# Reading a minibinder interface, mutant by mutant

The target is an NMCC_0638 family (lipo)protein from Luteimonas dalianensis, or possibly one domain of it: MHKVISSGLLSIALSLSAQAGQLDSFTDLFARTCMQHFYSQDQLRGELAAHQELAGQEASFFLGGLEGTAWLVEHNNSRFVVSLRQDGMCAVFAQTASATDVQRNFIATVGDAPEPLIAVQRQNNGPASGSTRTVSYAWTREQDPSELLFTLTTSEDPASPVQAMASLGAVAK

The starting design is a 75-residue minibinder: RRAWEFIFGDDDSEEGRRRREENRQRLLDFLSDASGASPLGISVVSREERERDVEQRPSRALNDNNIMNRVLGLQ

This is the structural model for those sequences.
Amino acid sequence: MHKVISSGLLSIALSLSAQAGQLDSFTDLFARTCMQHFYSQDQLRGELAAHQELAGQEASFFLGGLEGTAWLVEHNNSRFVVSLRQDGMCAVFAQTASATDVQRNFIATVGDAPEPLIAVQRQNNGPASGSTRTVSYAWTREQDPSELLFTLTTSEDPASPVQAMASLGAVAK
Amino acid sequence: RRAWEFIFGDDDSEEGRRRREENRQRLLDFLSDASGASPLGISVVSREERERDVEQRPSRALNDNNIMNRVLGLQ
């Protein structure tokens, strides 16, 4: 077997990266962490194990004061925090993000649910909070007591220390 | 590319499709279960708790907190 075949495998890997690159880096990371490992917190922790865990006040900030783990993650030459609360709520935070790109890609990602669930927009709190916008979608079914909620908050204020944050969790209806 | 492929997996092999269906069914079972027992390891939060978290998000995004700059920014 010649080493050229190994170079072909690298080309395949680049093609997979190009397919994932249709999403901005923030939404891509959210999909690859919070969404992809929704079914196993252990798998998510395993994927993030090589990344620096935050401690003390820094971890608490991204966890909202609740128990869990937060990681500093470099993805596509940008820095993010991924947080996983002990209750399973998962979030991604970005200092720099294109609010327009993130909003479009987030909605395209979570705005369509697998049958029999439907995707319902729960919140769209635009300019009422100044330069921030919050949009959320639930994957829901009428008879269920719970739903899966995806929430995105973006900021267009260049002075904001966080320009995008997204979360995924289960919520009582 | 369908959005749920991220949460249920995007492997189009027979095994991948079977696992997607299993994960979809696990989600449906979880969301329908009023007992609070979670086969996914995820707890259901109250609507009040979730609304409180959502109301605080603009403040977290706009907070002039050196923590965010140290962790995400130029540090």

The site is broad. The binder's first two helices meet the target around Tyr39, Trp139 and Leu148, its third crosses strands bearing Thr151 and Met165, and its fourth lies against the target's Phe61 and Phe62.

All complexes here are models, so every structure and binding outcome is computed rather than measured. Each mutant is compared with the parent sequence, the best design up to that point.

## 1. R24K/L27E/L62M/L72K

R24K/L27E/L62M/L72K is likely a major setback. In the parent, binder Leu27 rests against the target's Phe38, Tyr39 and Leu148, and binder Leu72 against its Phe62, Phe80 and Val81. Putting charges into these greasy spots is a plausible cause, though the mutant cannot be placed reliably enough to check.

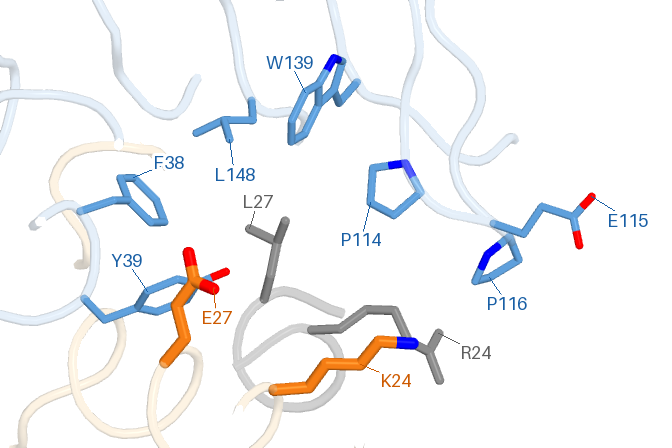
L27E and R24K, laid onto the parent's pose near target Phe38, Tyr39 and Glu115, with old side chains gray, new ones orange and target residues blue. Only one of the repeated predictions is pictured each time, with dashes for its possible hydrogen bonds; the text follows the consensus of the predictions, so the two can differ.

## 2. W4L/I7F/N23Q/R57Q

Predicted binding with W4L/I7F/N23Q/R57Q holds, but the pose changes. Binder positions 4 and 7 leave the target's Trp139 region, with Leu4 now meeting target Phe61 and Phe7 meeting target Val81 and Val162. The tie therefore says little about the original contacts, and the parent stays.

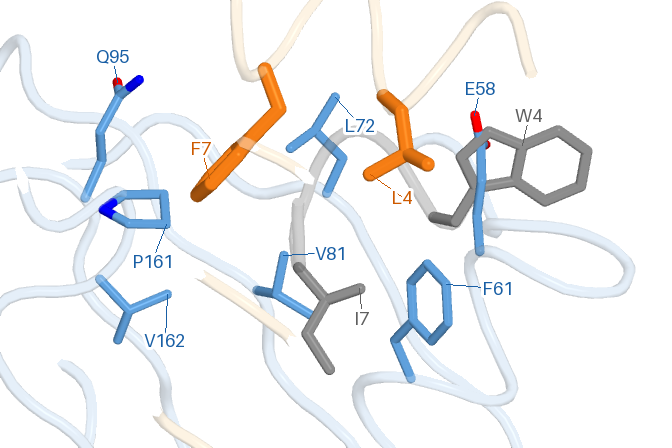
I7F and W4L near target Phe61, Val81 and Val162, with the old binder laid onto the new pose.

## 3. S32D/V71F

The computed binding call for S32D/V71F is a loss. Binder Ser32 only grazes the target, whereas Val71 nestles among target Leu54, Glu58 and Phe62. A phenyl ring may be too bulky there, but the mutant's pose is too uncertain to tell.

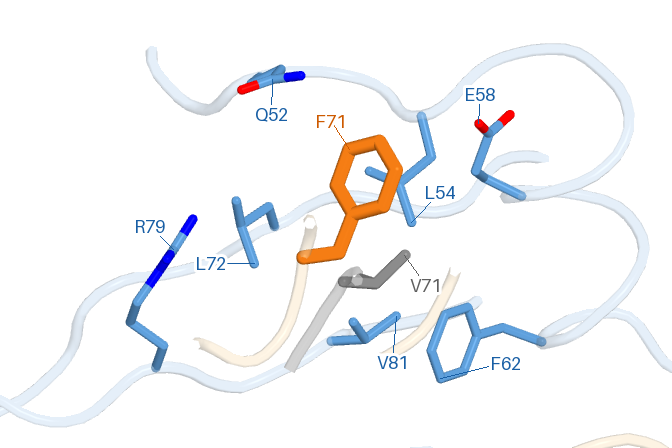
V71F beside target Leu54, Glu58 and Phe62.

## 4. L28Y/G73T

L28Y/G73T is likely a setback. Binder Leu28 lies against target Pro116, Leu117 and Arg141, while the backbone of binder Gly73 hydrogen-bonds to target Gln95. Tyrosine might crowd the first spot, or branched threonine might strain the loop; no dependable pose emerges to settle it.

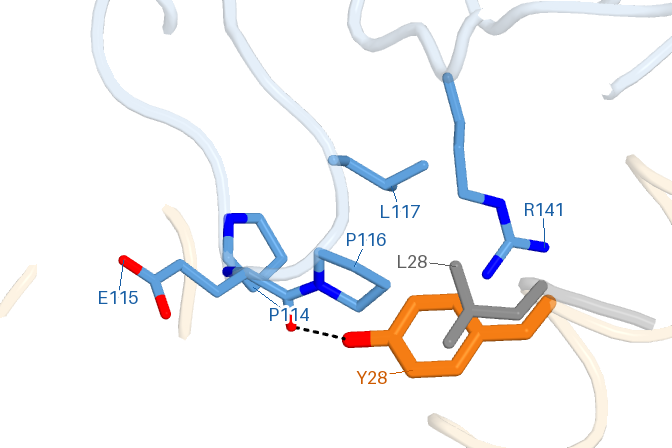
L28Y beside target Pro116, Leu117 and Arg141.

## 5. F6A/F30M

Binding with F6A/F30M is predicted to hold. Binder Ala6 still reaches target Ala31, and binder Met30 keeps the contact with target Ala170 while adding Phe38. Neither aromatic ring appears essential, but with nothing gained overall, the parent is unchanged.

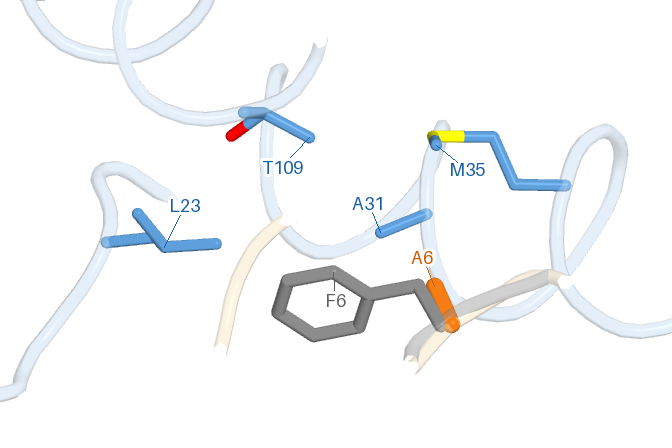
F6A beside target Ala31 and Met35.

## 6. S46D/R60F

The modelled binding call for S46D/R60F is no change. Binder position 46 is peripheral before and after. Binder Arg60 gives up a hydrogen bond to the backbone of target Phe61, and its replacement spreads over target Thr153, Val162 and Met165. The exchange may simply balance out, and it is not kept.

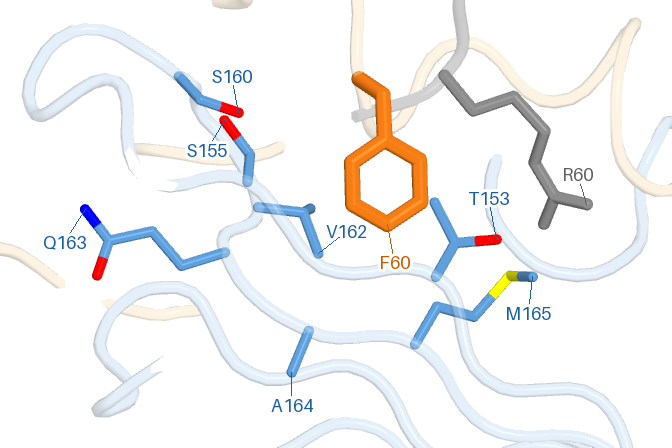
R60F beside target Thr153, Val162 and Met165.

## 7. R57Q/P58Y/L62F/G73R

R57Q/P58Y/L62F/G73R is likely an improvement, and it becomes the parent sequence. Binder Pro58 hardly reached the target, but Tyr58 covers target Thr153, Val162 and Met165 and hydrogen-bonds to the Val162 backbone. Tyrosine suits such a surface, offering a flat ring with a polar tip.

Binder Gln57 trades a hydrogen bond to target Ser167 for one to the backbone of target Phe62. The binder's own Phe62 settles against target Pro161, while its Arg73 makes no lasting contact. Tyr58 is an attractive explanation, but the substitutions share the credit.

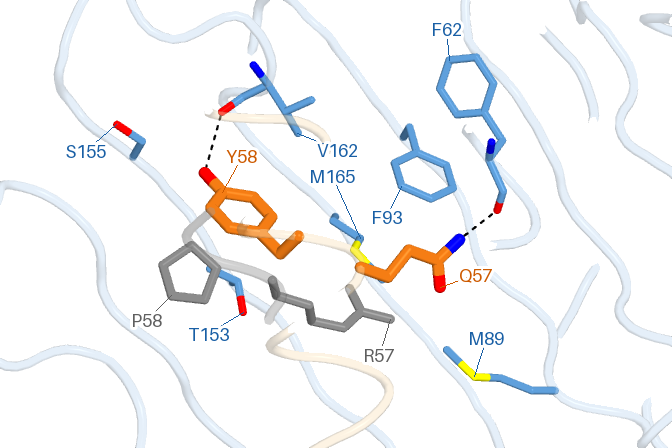
R57Q and P58Y near target Phe93, Thr153, Val162 and Met165, with the old binder laid onto the new pose.

## 8. L27P/R47K/Y58V/F62N

Predicted binding with L27P/R47K/Y58V/F62N worsens. Binder Pro27 loses target Trp139 and Leu148, and proline also tends to disrupt helices. Binder Val58 retains only target Thr153. New polar links, from binder Lys47 to target Glu147 and binder Asn62 to target Ser160, apparently cannot make up the difference.

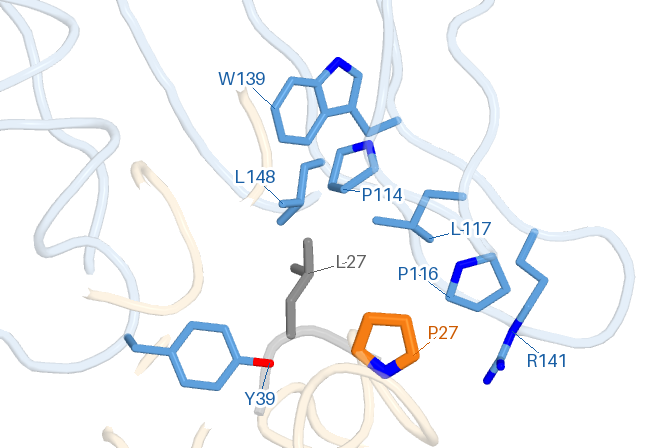
L27P beside target Leu117, Trp139 and Leu148.

## 9. Y58H/A61S

The computed binding call for Y58H/A61S is no change. Binder His58 lies against target Thr132 and Thr153 without tyrosine's hydrogen bond, and binder Ser61 stays beside target Val162. A ring at position 58 may matter more than that bond, though the parent keeps its tyrosine.

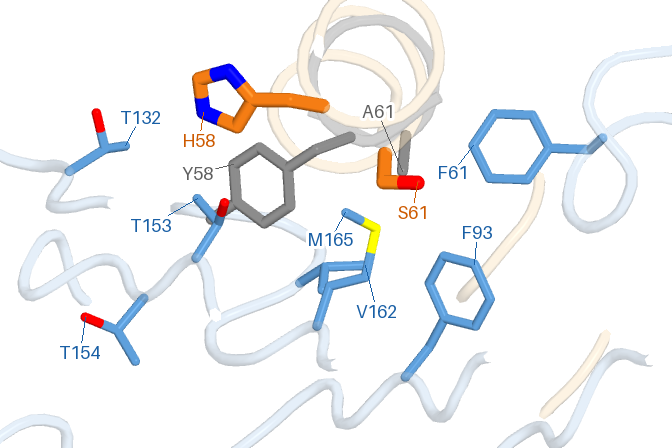
Y58H and A61S beside target Phe93, Thr132, Thr153 and Val162.

## 10. D10H/S32M/G41Q/S43H

D10H/S32M/G41Q/S43H is likely a wash and is not carried forward. Binder His10 and Met32 merely skim the target. Binder positions 41 and 43 keep their hydrogen bonds to target Gln41 and Asp87, respectively. Both use the binder's backbone, which may explain why new side chains make little difference.

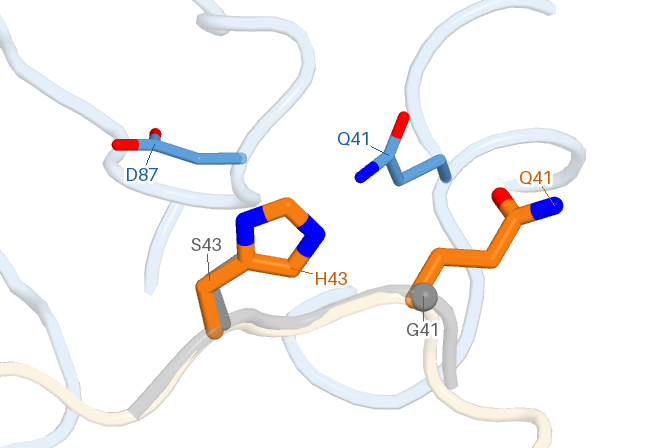
G41Q and S43H beside target Gln41 and Asp87.

## 11. E51R/D64N

Binding with E51R/D64N is predicted to improve, making this the new parent sequence. The direct contacts do not explain why: binder position 51 remains at the fringe, and Asn64 touches target Phe61 as aspartate did. Removing negative charge may help near an acidic target, and binder Arg47 does gain a salt bridge to target Glu147, although binder Arg50 loses one to target Asp87.

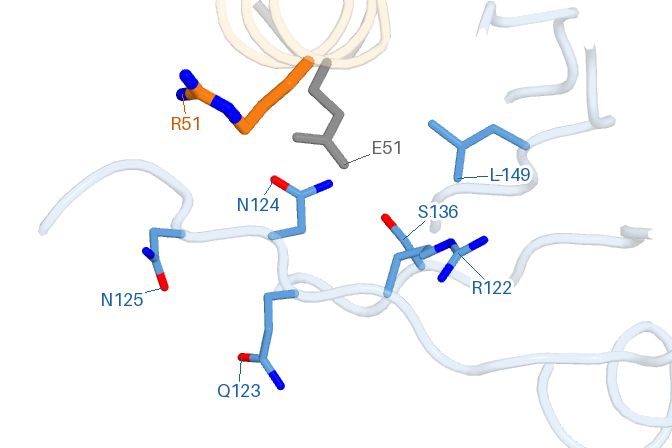
E51R near target Arg122, Asn124 and Asn125.

## 12. D33L/G41T

The modelled binding call for D33L/G41T is a heavy loss. Binder position 33 stays marginal, while Thr41 loses the backbone hydrogen bond to target Gln41. Binder Leu27 and Leu31 also slip off target Leu148. Since glutamine was tolerated at position 41, threonine's branching may distort the loop, but D33L could equally contribute.

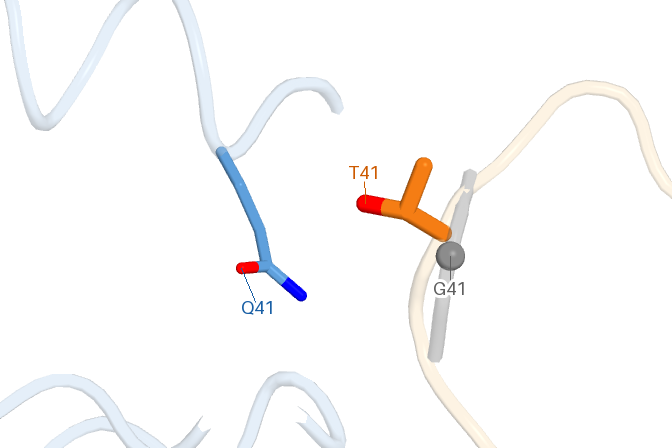
G41T beside target Gln41.

## 13. L40P/L72F

L40P/L72F is likely a wash, leaving the parent in place. Binder Pro40 gives up leucine's contact with target Tyr39. Binder Phe72 keeps target Phe80 and Val81 and also reaches the target's Phe62 and Phe93. Alongside the lysine in mutant 1, this suggests that hydrophobic character matters more here than exact shape.

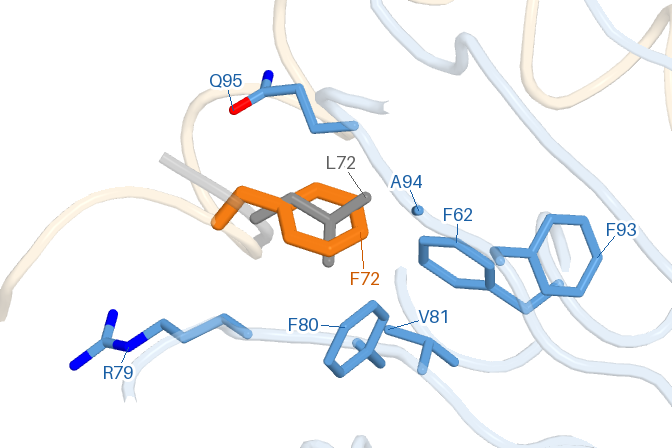
L72F among target Phe62, Phe80, Val81 and Phe93.

## 14. N23R/F62L

Predicted binding with N23R/F62L improves sharply, and the mutant becomes the parent sequence. Binder Asn23 touched only target Tyr39. The longer Arg23 keeps that contact, lies along target Gln36 and hydrogen-bonds to its backbone, a natural job for arginine's donor-rich tip.

Binder position 62 returns to leucine and shifts from target Ser160 to Val162. Elsewhere, binder Arg2 gains a salt bridge to target Glu115, and the backbone of binder Ile7 bonds to target Gln36. The binder's front end seems better anchored, though neither substitution is tested alone.

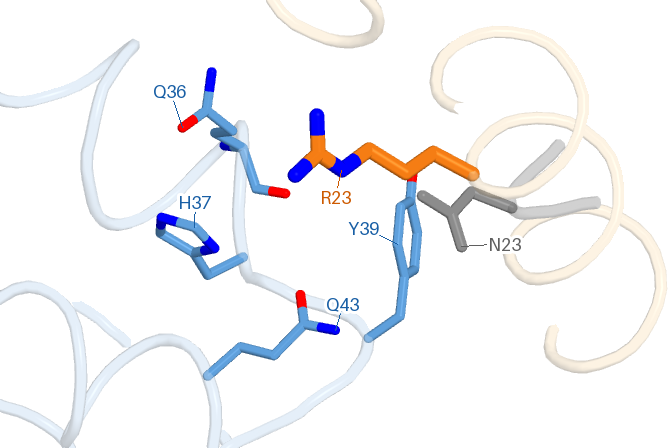
N23R beside target Gln36 and Tyr39.

## 15. R47K/Y58P

The computed binding call for R47K/Y58P is a large loss. Binder Pro58 keeps target Thr153 but loses Val162, Met165 and the hydrogen bond. Binder Lys47 loses arginine's salt bridge to target Glu147. The result fits a preference for a ring that reaches the surface from position 58, with the caveat that both the valine and proline mutants also carry R47K.

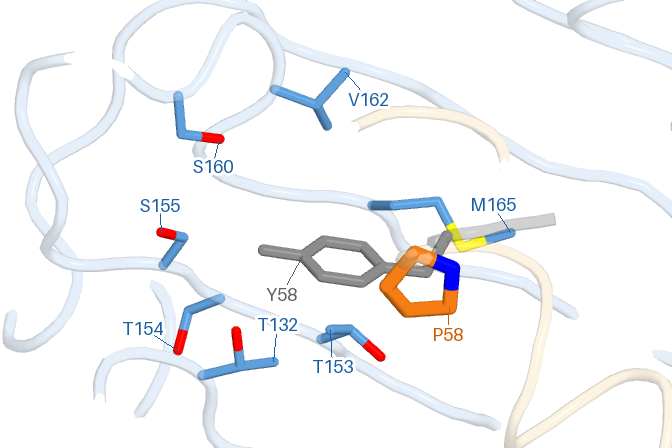
Y58P beside target Thr153, Val162 and Met165.

## 16. L27S/L28D/R50E/Q57A

L27S/L28D/R50E/Q57A is likely a setback. Binder Ser27 hydrogen-bonds to target Tyr39 and binder Asp28 pairs with target Arg141, but the leucines' contacts with target Pro116, Leu117, Trp139 and Leu148 vanish. Binder Glu50 forfeits the salt bridge to target Asp87, while binder Ala57 still touches target Met165. The new polar bonds seem poor compensation for the lost packing.

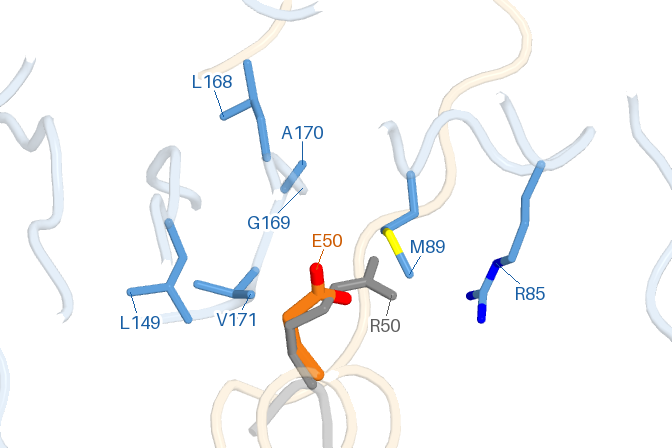
R50E beside target Arg85, Met89, Leu149 and Val171.

## 17. R26N/L28D/S32Y/R73S

Binding with R26N/L28D/S32Y/R73S is predicted to worsen severely. Binder Asp28 again swaps hydrophobic contact for a salt bridge to target Arg141. Binder Asn26 stays against target Tyr39, binder Tyr32 finds no stable partner, and the backbone of binder Ser73 bonds to target Arg79. Binder Arg2 and Arg23 lose their links to target Glu115 and Gln36, so the damage may extend beyond the substituted positions.

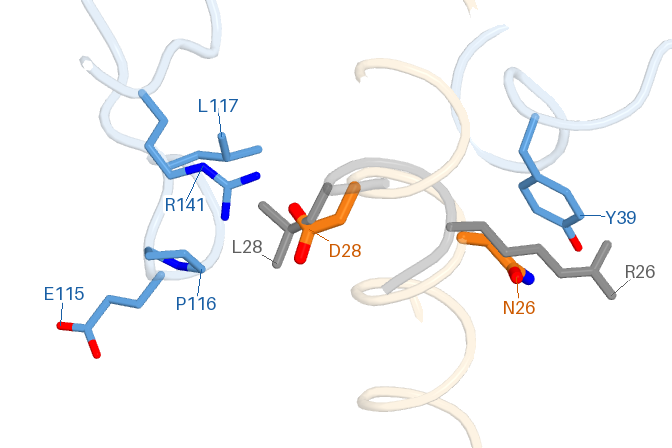
L28D and R26N near target Tyr39, Pro116, Leu117 and Arg141.

## 18. R26Q/L31F

The modelled binding call for R26Q/L31F is a loss. Binder Gln26 keeps target Tyr39, but binder Phe31 loses target Leu117 and the backbone-to-backbone hydrogen bond with Ser146. The larger ring may push the helix out of position. Binder Arg23 also loses its bond to target Gln36, as it did when Arg26 was last replaced.

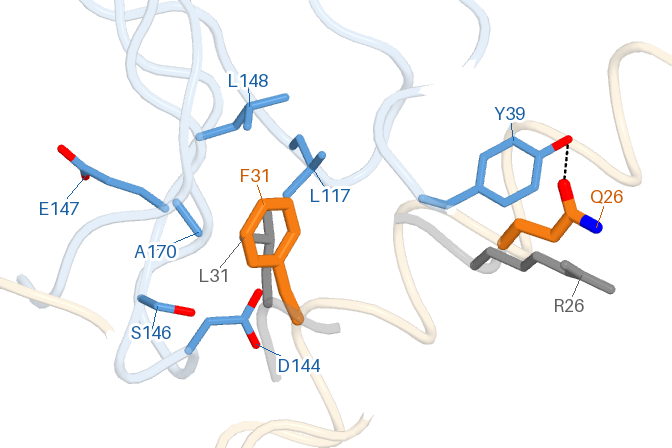
L31F and R26Q near target Tyr39, Leu117, Ser146 and Leu148.

## What this target wants

The best design overall is mutant 14: RRAWEFIFGDDDSEEGRRRREERRQRLLDFLSDASGASPLGISVVSREERRRDVEQQYSRALNNNNIMNRVLRLQ

It carries N23R/E51R/R57Q/P58Y/D64N/G73R relative to the start and is predicted to bind far better, with a confidently modelled interface.

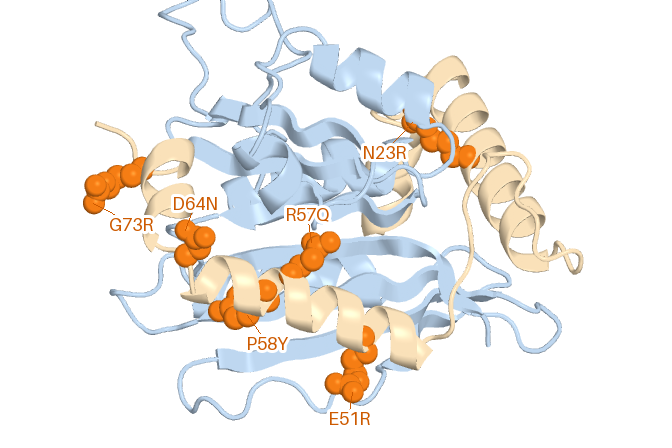
The whole final complex, with the target pale blue, the binder pale orange and side chains that differ from the start as orange spheres.

Most evidence comes from combined substitutions, so individual preferences are inferences. The predictions favor leucines at binder positions 27, 28 and 31, covering the target's Pro116, Leu117, Trp139 and Leu148. They also favor an aromatic ring at binder position 58, over target Thr153, Val162 and Met165. On the binder's fourth helix, they favor compact valine at 71 and leucine or phenylalanine at 72, facing the target's Phe62 and Val81 region.

Around these hydrophobic anchors, the best model uses binder arginines: Arg23 reaches target Gln36, while Arg2, Arg47 and Arg50 pair with target Glu115, Glu147 and Asp87, respectively. Binder positions 6, 30, 43 and 60 look more forgiving.

The predictions argue against polar or charged replacements for the anchoring leucines, even when these make a new salt bridge. They also discourage bulky rings at binder positions 28, 31 and 71, proline at 27 or 58, and threonine at 41.